The target was the ATP-dependent Clp protease adapter protein ClpS 2 from Frankliniella fusca.

Target sequence (residues cited without a prefix): MAPAAKTHKAVLQVLQSAKPKLRKAILDNSDRALVYAICEICDNLLRGNIPISESHKVKLRRHRDTIRQLAQRGEGWQVKKKTLEQTGGSFLPLLLTAVASVLPSLFQ

Starting antibody Fv (heavy chain H: and light chain L:, each numbered sequentially): VH: QVQLLESGGGLVQPGGSLRLSCAASGFTFSSYTMSWVRQAPGKGLEWVSGIFGTTGTTYYADSVKGRFTISRDNSKNTLYLQMNSLRAEDTAVYYCAREEFIGIDPSGLSYWGQGTLVTVSS VL: QSVLTQPPSASGTPGQRVTISCSGSSSNIGRDYVSWYQQLPGTAPKLLIYKDDSRASGVPDRFSGSKSGTSASLAISGLQSEDEADYYCSADDDSLDTFVFGGGTKLTVL

This is the structural model for those sequences.
């Protein structure tokens, strides 16, 4: 897993199980490093670098437009933050649960 | 090595029913999305139906909705297609195929069986 | 119905380069991976190209795929007599929630 995701382990663990109100608060106050950590996970997912289960792939496809927007290169972190704020990060518990199931050391 | 073997094709009258089977081996069957694809004589390929390995969620082409039922038995490594209310236009070779993913995106049908012929005729 | 449009036939002579087009829409080729299949007479289809431009295992590098916008192309260089077959493009379609195939292109090697 990419270095930025490892340095934000505790916050990612909270986002994994956070309910909508807490998740929104965390995302509204997110810095560049947290935003890039989330985007890096999205990019690795799309590249097939994270071997998530079939059931998680099926569920995550419903959020593929948001995941693709976050993974796009050449956009600044503040555009990515706005995308997260507009969606409320609703896909994040599913995404982070799927990643944790195959890379648990990232979340320990 | 991955192998897919269809069976259960044959001659049936319009309005009749038939059940196709596809025996799978050489991979963890329960982890893969499976599809049926058909080809009428002298015609092109038509996707018919698909089923997810873990969730069992099913998808159908409009031409078969309400008449065909895809299912699987993961304990027997077998995919099924129950075909009811058959019409002459359902005459085709029916293939089972395994779907591949890259990340969260389907990327193609990598393995195909040899097909089984269904003929709907008086 | 066929959502992806292919020319019904194509031809070439040995050694030539042939291209086969596949035209779709923003709900399929524009958003999803294109795959290509070869079907020799009397046989099951075989995957040639996946992920728009990646060759399946065992496929010679004279086969190549490309995509631009809502259209895709299969190119065959160094054409050989054994390349005479039907060729199909395919993609997932988000609006139909199905896999869709092109109508097929019969390639004749003259």
């Amino acid at each position: 897993m990419a270095p930025a995701a490892k340095t934000h382990k505790a916050v990612l663990q909270v986002l994994q199980s956070a309910k909508p109100k807490l998740r929104k608060a965390i995302l509204d106050n997110s810095d560049r490093a947290l935003v890039y950590a989330i985007c890096e996970i999205c990019d690795n997912l799309l590249r097939g670098n994270i071997p998530i289960s079939e059931s998680h792939k099926v569920k995550l496809r419903r959020h593929r437009d948001t995941i693709r927007q976050l993974a796009q290169r050449g956009e600044g972190w503040q555009v990515k933050k706005k995308t997260l704020e507009q969606t409320g990060g609703s896909f994040l518990p599913l995404l982070l649960t799927a990643v944790a199931s195959v890379l648990p050391s990232l979340f320990q | 090595q991955v192998q897919l073997l269809e069976s259960g094709g044959g001659l049936v009258q319009p309005g009749g029913s038939l059940r196709l089977s596809c025996a799978a081996s050489g991979f963890t069957f329960s982890s893969y999305t499976m599809s049926w694809v058909r080809q009428a004589p002298g015609k092109g390929l038509e996707w018919v139906s698909g089923i997810f390995g873990t969730t069992g969620t099913t998808y159908y082409a409009d031409s078969v909705k309400g008449r065909f039922t895809i299912s699987r038995d993961n304990s027997k490594n077998t995919l099924y297609l129950q075909m009811n209310s058959l019409r002459a236009e359902d005459t085709a070779v029916y293939y089972c195929a395994r779907e591949e993913f890259i990340g969260i995106d389907p990327s193609g049908l990598s393995y195909w069986g040899q097909g089984t012929l269904v003929t709907v005729s008086s | 119905q066929s959502v992806l449009t292919q020319p019904p036939s194509a031809s070439g002579t040995p050694g030539q380069r042939v291209t086969i087009s596949c035209s779709g829409s923003s709900s399929n080729i524009g958003r999803d991976y294109v795959s290509w299949y070869q079907q020799l007479p009397g046989t099951a289809p075989k995957l040639l190209i996946y992920k728009d431009d990646s060759r399946a295992s065992g496929v010679p590098d004279r086969f190549s795929g490309s995509k631009s916008g809502t259209s895709a192309s299969l190119a065959i260089s160094g054409l050989q007599s054994e390349d005479e077959a039907d060729y199909y493009c395919s993609a997932d379609d988000d609006s139909l929630d199905t896999f869709v195939f092109g109508g097929g292109t019969k390639l004749t090697v003259l």

All structures, and all gains, losses and neutral effects described here, were computed rather than measured.

The first mutant combined H:S107I in CDR-H3 with L:D32N in CDR-L1, and it ranked far higher than the starting design. Neither serine nor isoleucine at H:107 held a steady contact with the target. L:Asp32 had formed a salt bridge with Arg64, whereas the neutral L:Asn32 hydrogen-bonded to Arg68. Elsewhere, H:Ile102 came to rest against Arg47, and H:Asp105 lost its salt bridge to Arg64. The loops may have settled more favorably against the target, but the gain could not be assigned to either substitution alone. Both were retained in what became the incumbent.

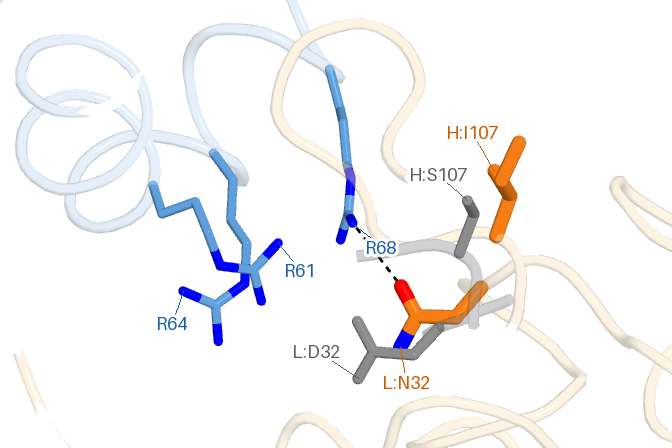
L:D32N and H:S107I near target Arg61, Arg64 and Arg68, with old side chains in gray, new ones in orange and target residues in blue. These views use one predicted model apiece and draw its polar contacts as dashes; the text counts only contacts that most of the models share.

With L:R31V in CDR-L1, the modelled interface deteriorated sharply. L:Arg31 had formed a salt bridge with Asp65 while lying close to the like-charged Arg68. Valine removed both the attraction and the repulsion, and made only a backbone hydrogen bond to Arg68. A short, β-branched side chain may have fitted poorly at this charged part of the helix. Arginine was kept.

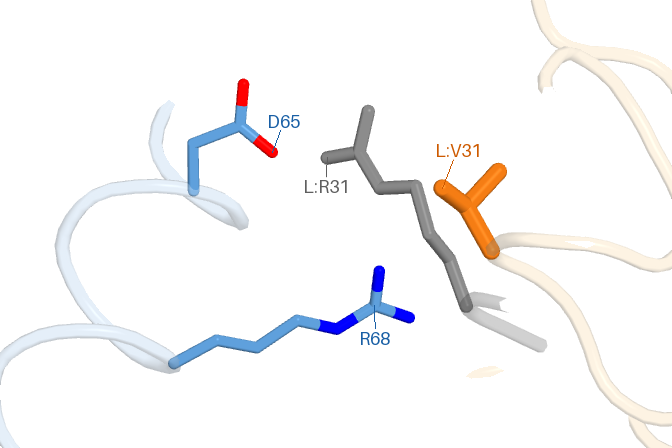
L:R31V with target Asp65 and Arg68.

The CDR-H3 substitution H:F101W ranked higher than the incumbent. H:Phe101 had only grazed Lys57, but the larger tryptophan lay against Arg61. An indole ring offers a broad, electron-rich face to an arginine side chain, which plausibly accounted for the gain. In addition, H:Thr55 acquired a backbone hydrogen bond to Glu54 and L:Asp94 moved against Arg64, while H:Thr33 lost its hydrogen bond to Glu54. This mutant became the incumbent.

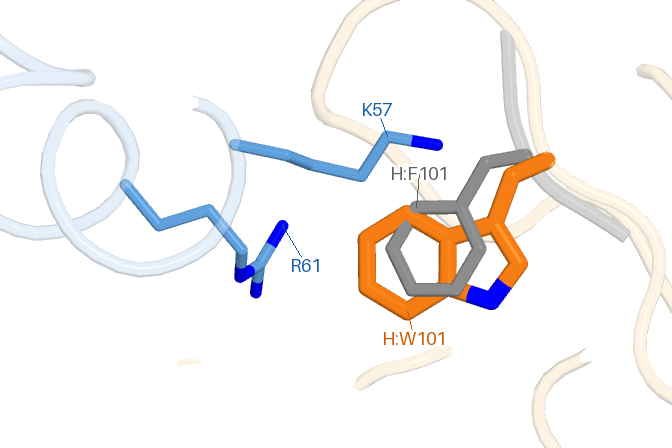
H:F101W with target Lys57 and Arg61.

H:P106L, also in CDR-H3, ranked lower and was discarded. Proline and leucine each made only marginal contact with Arg61, but in the mutant the neighboring H:Asp105 lost its salt bridge to that residue. Because proline restricts the backbone, its role was probably to shape the loop more than to touch the target.

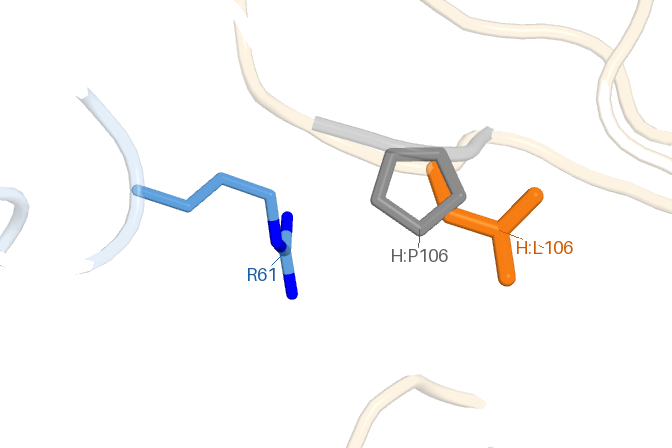
H:P106L with target Arg61.

The modelled interface deteriorated greatly with H:I104E. In the incumbent, H:Ile104 of CDR-H3 nestled among Leu45, Leu46, Leu60, Lys57, Arg61 and Arg64, and its backbone hydrogen-bonded to Arg61. The glutamate mutant could not be placed reliably on the target. Although basic residues bordered this site, its leucines and the aliphatic stems of its lysine and arginines made it a likely hydrophobic pocket, where burying a carboxylate would be costly. Isoleucine was retained.

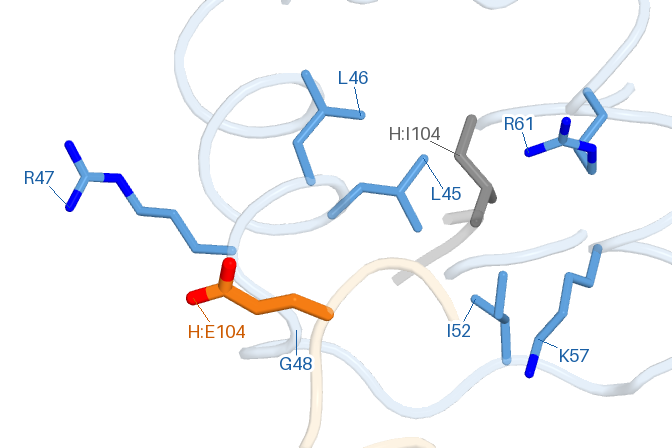
H:I104E, laid onto the incumbent's pose, with target Leu45, Leu46, Arg47, Gly48, Ile52, Lys57 and Arg61.

L:D92T in CDR-L3 left the ranking essentially unchanged. The salt bridge from L:Asp92 to Arg61 disappeared, and threonine made no lasting contact in its place. L:Asp97 formed a salt bridge with Arg61 instead, while L:Asp94 no longer leaned on Arg64. The aspartates of this loop thus appeared able to stand in for one another. The incumbent was not replaced.

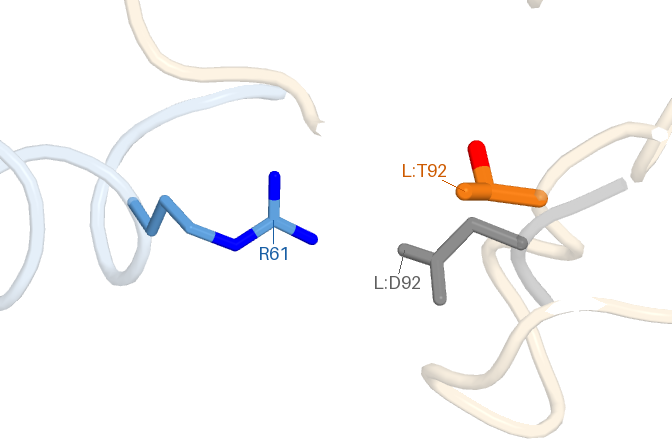
L:D92T with target Arg61.

A large drop in rank followed H:G103Q in CDR-H3. H:Gly103 had sat lightly against Leu45, Leu46, Gly48, Ile52 and Lys57. Glutamine pressed on Leu45 and Gly48 and hydrogen-bonded to the backbone of Leu45 and Ile50. L:Asp92 also gained a salt bridge to Arg64, but H:Asp105 lost its bridge to Arg61 and L:Asp94 lost its packing against Arg64. The new contacts evidently did not compensate, perhaps because the loop needed glycine's small size or backbone freedom to lie so close to the target. The substitution was dropped.

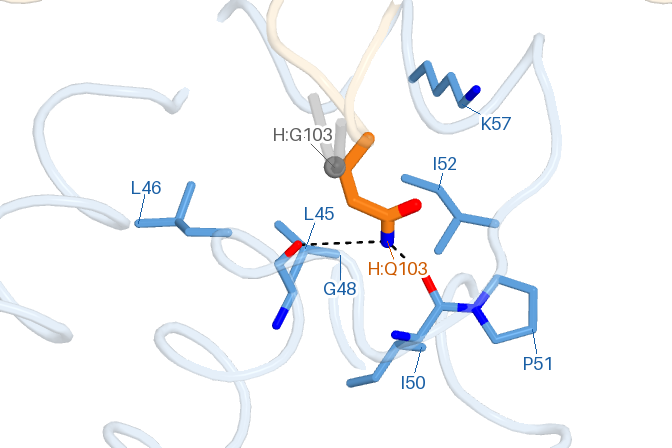
H:G103Q with target Leu45, Leu46, Gly48, Ile50, Pro51, Ile52 and Lys57.

The mutant pairing H:F52W in CDR-H2 with H:D105S in CDR-H3 ranked about level with the incumbent. H:Phe52 had covered Glu54 and Val58, and tryptophan extended this coverage to Lys57 and Arg61. Serine gave up the salt bridges from H:Asp105 to Arg61 and Arg68, retaining only a slight touch on Arg61. Wider aromatic packing may have offset the lost charge pairing, or both changes may have mattered little. Neither was carried forward.

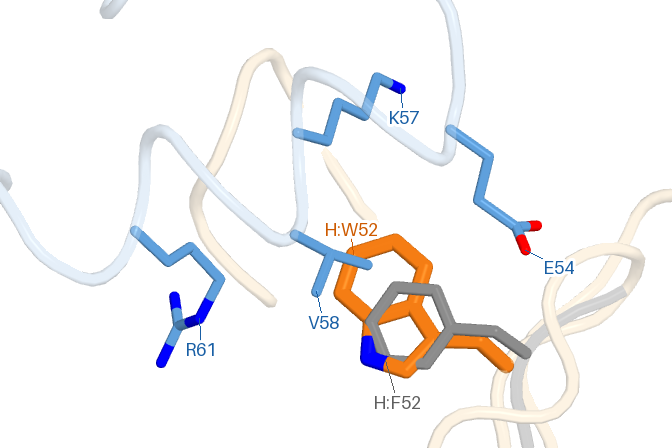
H:F52W with target Glu54, Lys57, Val58 and Arg61.

H:T55F in CDR-H2, together with H:I104F, ranked far lower. H:Thr55 had contacted Ser55 and made a backbone hydrogen bond to Glu54, while H:Ile104 had filled the leucine-lined pocket. No dependable binding geometry emerged for the mutant. A rigid phenyl ring may have been too bulky for the pocket or may have disturbed CDR-H2, and the two possibilities could not be separated. Both substitutions were rejected.

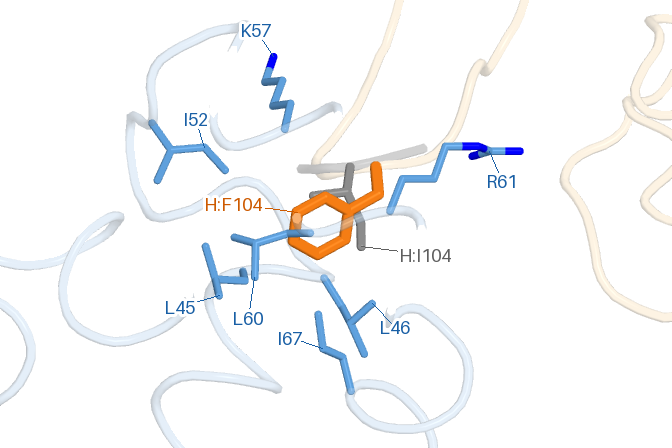
H:I104F with target Leu45, Leu46, Ile52, Lys57, Leu60, Arg61 and Ile67.

Introducing H:D105Y caused a marked deterioration of the modelled interface. Tyrosine exchanged the salt bridges to Arg61 and Arg68 for packing against Leu46, Arg64 and Arg68, and the adjacent H:Ile104 lost contact with Leu45 and Leu46. In the light chain, L:Arg31 lost its bridge to Asp65 and lay against Arg68, while L:Asp97 paired with Arg61. Since serine had been tolerated here, albeit alongside H:F52W, displacement of H:Ile104 by the bulky ring seemed a better explanation than loss of charge alone. The incumbent stood.

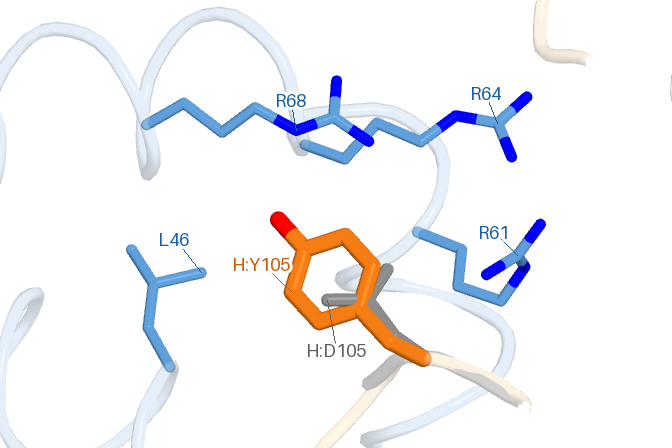
H:D105Y with target Leu46, Arg61, Arg64 and Arg68.

Combining H:G53P in CDR-H2 with H:D105P gave a much lower rank. The backbone of H:Gly53 had hydrogen-bonded to Glu54, and H:Asp105 had bridged to Arg61 and Arg68. With both prolines present, the position of the Fv on the target was uncertain. Proline lacks an amide hydrogen and constrains the backbone, so it could have distorted either loop, and this mutant did not show which. Neither substitution was kept.

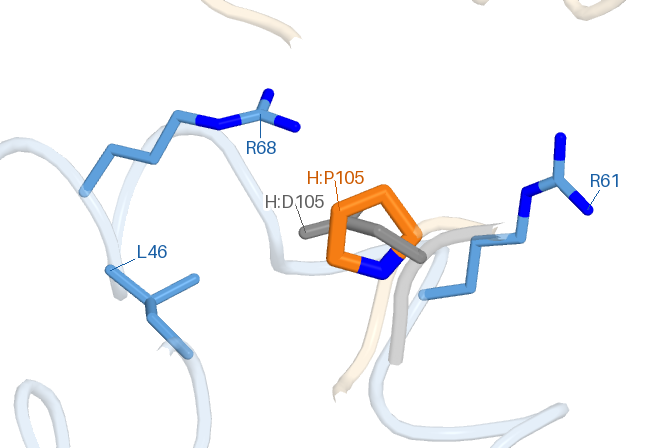
H:D105P with target Leu46, Arg61 and Arg68.

L:R31M made no appreciable difference to the ranking. Methionine lost the salt bridge to Asp65, removed the positive charge beside Arg68 and merely brushed that residue. As valine had also lacked the salt bridge, its loss alone could not explain the earlier penalty. The position seemed instead to prefer a long, flexible side chain, with the attraction and repulsion of arginine possibly cancelling. L:Arg31 remained in the incumbent.

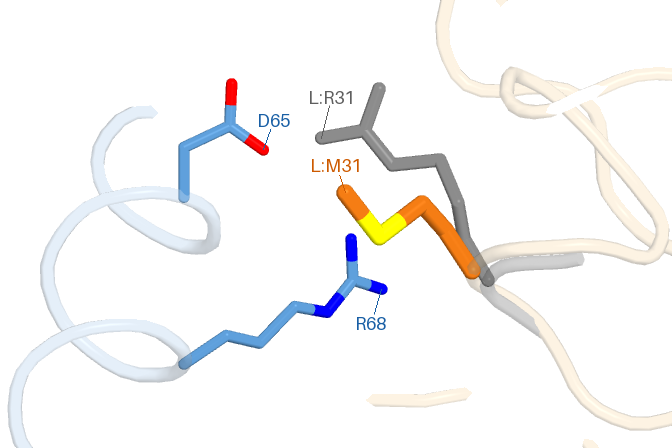
L:R31M with target Asp65 and Arg68.

H:G103R ranked far below the incumbent. The close, light approach of glycine to Leu45, Leu46, Gly48, Ile52 and Lys57 gave way to a complex that could not be modelled with confidence. Positive charge near Lys57 may have contributed, but neutral glutamine had also fared badly, so limited room or the loss of glycine's flexibility was the likelier common cause. Glycine stayed.

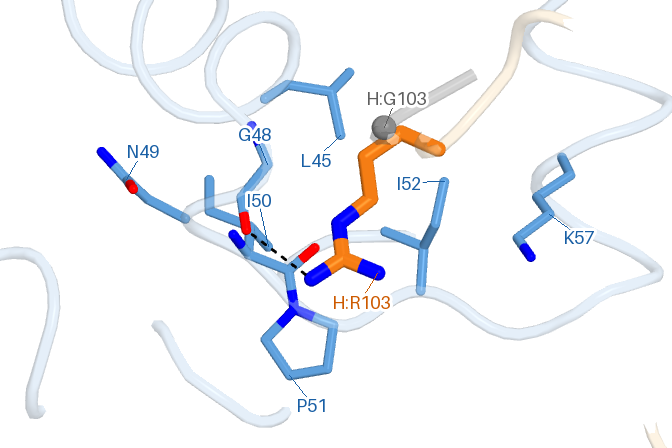
H:G103R with target Leu45, Gly48, Asn49, Ile50, Pro51, Ile52 and Lys57.

On its own, H:D105P made the modelled interface deteriorate severely, and it was discarded. In place of the arrangement in which aspartate paired with Arg61 and Arg68, no well-defined complex was obtained. This substitution was therefore sufficient to produce an outcome like that of the double proline mutant, leaving the effect of H:G53P unknown. A constrained backbone immediately after H:Ile104 probably prevented the loop from seating that residue.

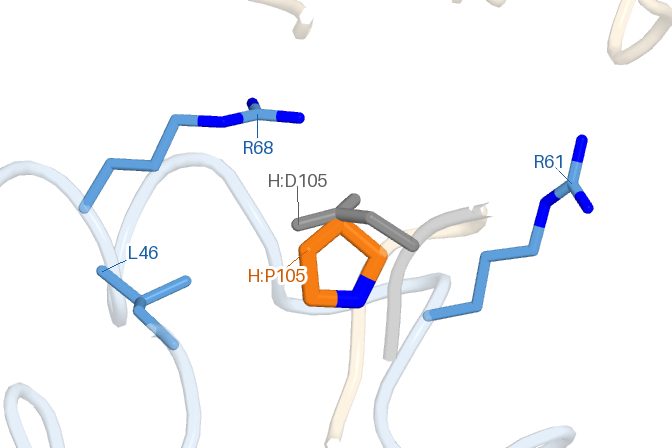
H:D105P with target Leu46, Arg61 and Arg68.

The modelled interface improved with H:G56L in CDR-H2. Glycine had made no persistent contact with the target, and leucine only skimmed Glu54, so the contacts did not explain the gain. An indirect effect on the loop that engaged Glu54 was possible. The substitution was incorporated into the incumbent.

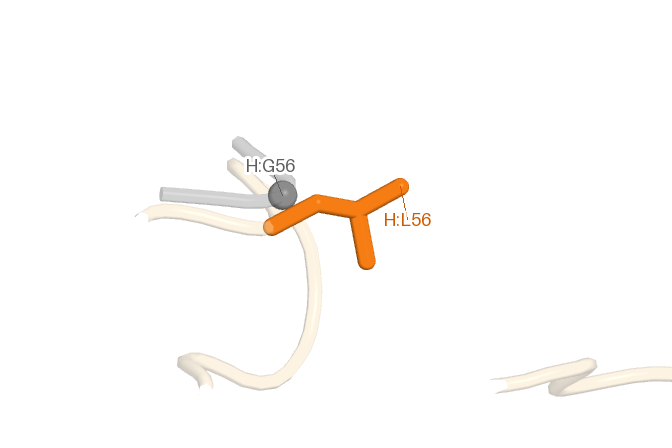
H:G56L, with no target residue close enough to be drawn.

H:I104D lowered the rank steeply. Whereas isoleucine had fitted against Leu45, Leu46, Leu60 and the surrounding basic side chains, the aspartate mutant had no trustworthy placement. Like glutamate, aspartate offered a carboxylate to a site that appeared to require a nonpolar group, and the nearby positive charges did not rescue it. The incumbent was unchanged.

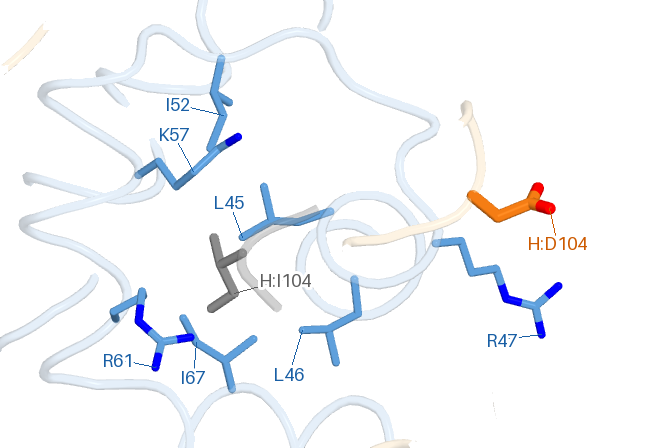
H:I104D, laid onto the incumbent's pose, with target Leu45, Leu46, Arg47, Ile52, Lys57, Arg61 and Ile67.

The mutant carrying H:D105Y and L:N32A ranked much lower and was not adopted. In place of the aspartate's salt bridges to Arg61 and Arg68, tyrosine lay against Leu46 and Arg64 and hydrogen-bonded to Arg68 and the backbone of Arg64. Alanine abolished the hydrogen bond from L:Asn32 to Arg68, although the backbone of L:Arg31 gained one to the same residue. H:Ile104 again lost contact with Leu45 and Leu46. Because H:D105Y alone had already incurred a large penalty, the cost of L:N32A could not be judged.

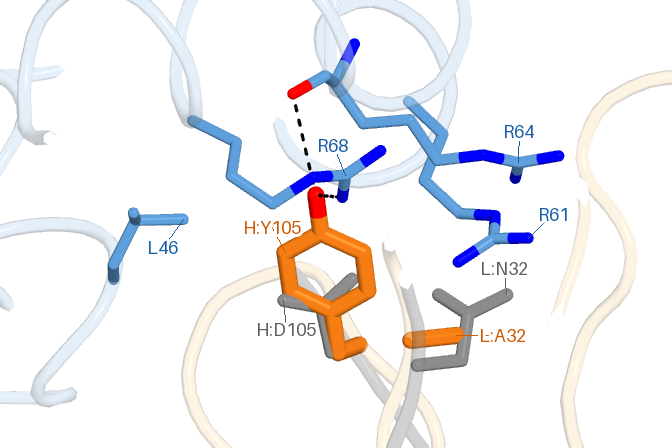
H:D105Y and L:N32A with target Leu46, Arg61, Arg64 and Arg68.

The best design overall carried H:G56L, H:F101W, H:S107I and L:D32N. It ranked far higher than the starting Fv, and its interface was predicted with confidence.

Final Fv sequence: VH: QVQLLESGGGLVQPGGSLRLSCAASGFTFSSYTMSWVRQAPGKGLEWVSGIFGTTLTTYYADSVKGRFTISRDNSKNTLYLQMNSLRAEDTAVYYCAREEWIGIDPIGLSYWGQGTLVTVSS VL: QSVLTQPPSASGTPGQRVTISCSGSSSNIGRNYVSWYQQLPGTAPKLLIYKDDSRASGVPDRFSGSKSGTSASLAISGLQSEDEADYYCSADDDSLDTFVFGGGTKLTVL

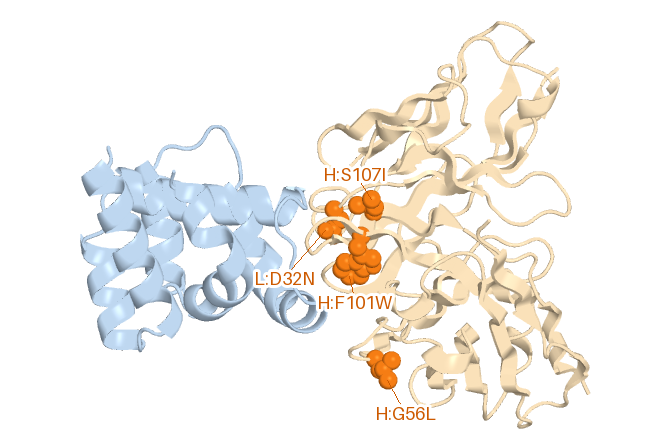
The whole final complex, with the target in pale blue, the Fv in pale orange and side chains that differ from the start as orange spheres.

Taken together, the predictions favored a binder that placed a branched aliphatic side chain, here H:Ile104, in the pocket formed by Leu45, Leu46, Leu60 and the adjoining basic residues. The surrounding loop fared best with glycine at H:103, proline at H:106 and a small polar residue at H:105, where aspartate paired with Arg61 and Arg68. Tryptophan was preferred to phenylalanine at H:101, lying against Lys57 and Arg61 in the final model, while H:Ile102 contacted Arg47.

Around this core, the favored design met Glu54 with hydrogen bonds from H:Gly53, H:Thr54 and H:Thr55, covered Val58 with H:Phe52 and H:Thr57, and carried leucine at H:56. It faced Arg61, Arg64 and Arg68 with the CDR-L3 aspartates and L:Asn32, although the salt bridges of L:Asp92 and L:Arg31 each proved dispensable in the models. A long, flexible side chain suited L:31. The predictions disfavored acidic residues at H:104, long side chains at H:103, tyrosine or proline at H:105, leucine at H:106 and valine at L:31, and they did not reward extra contacts that came at the expense of the hydrophobic anchor.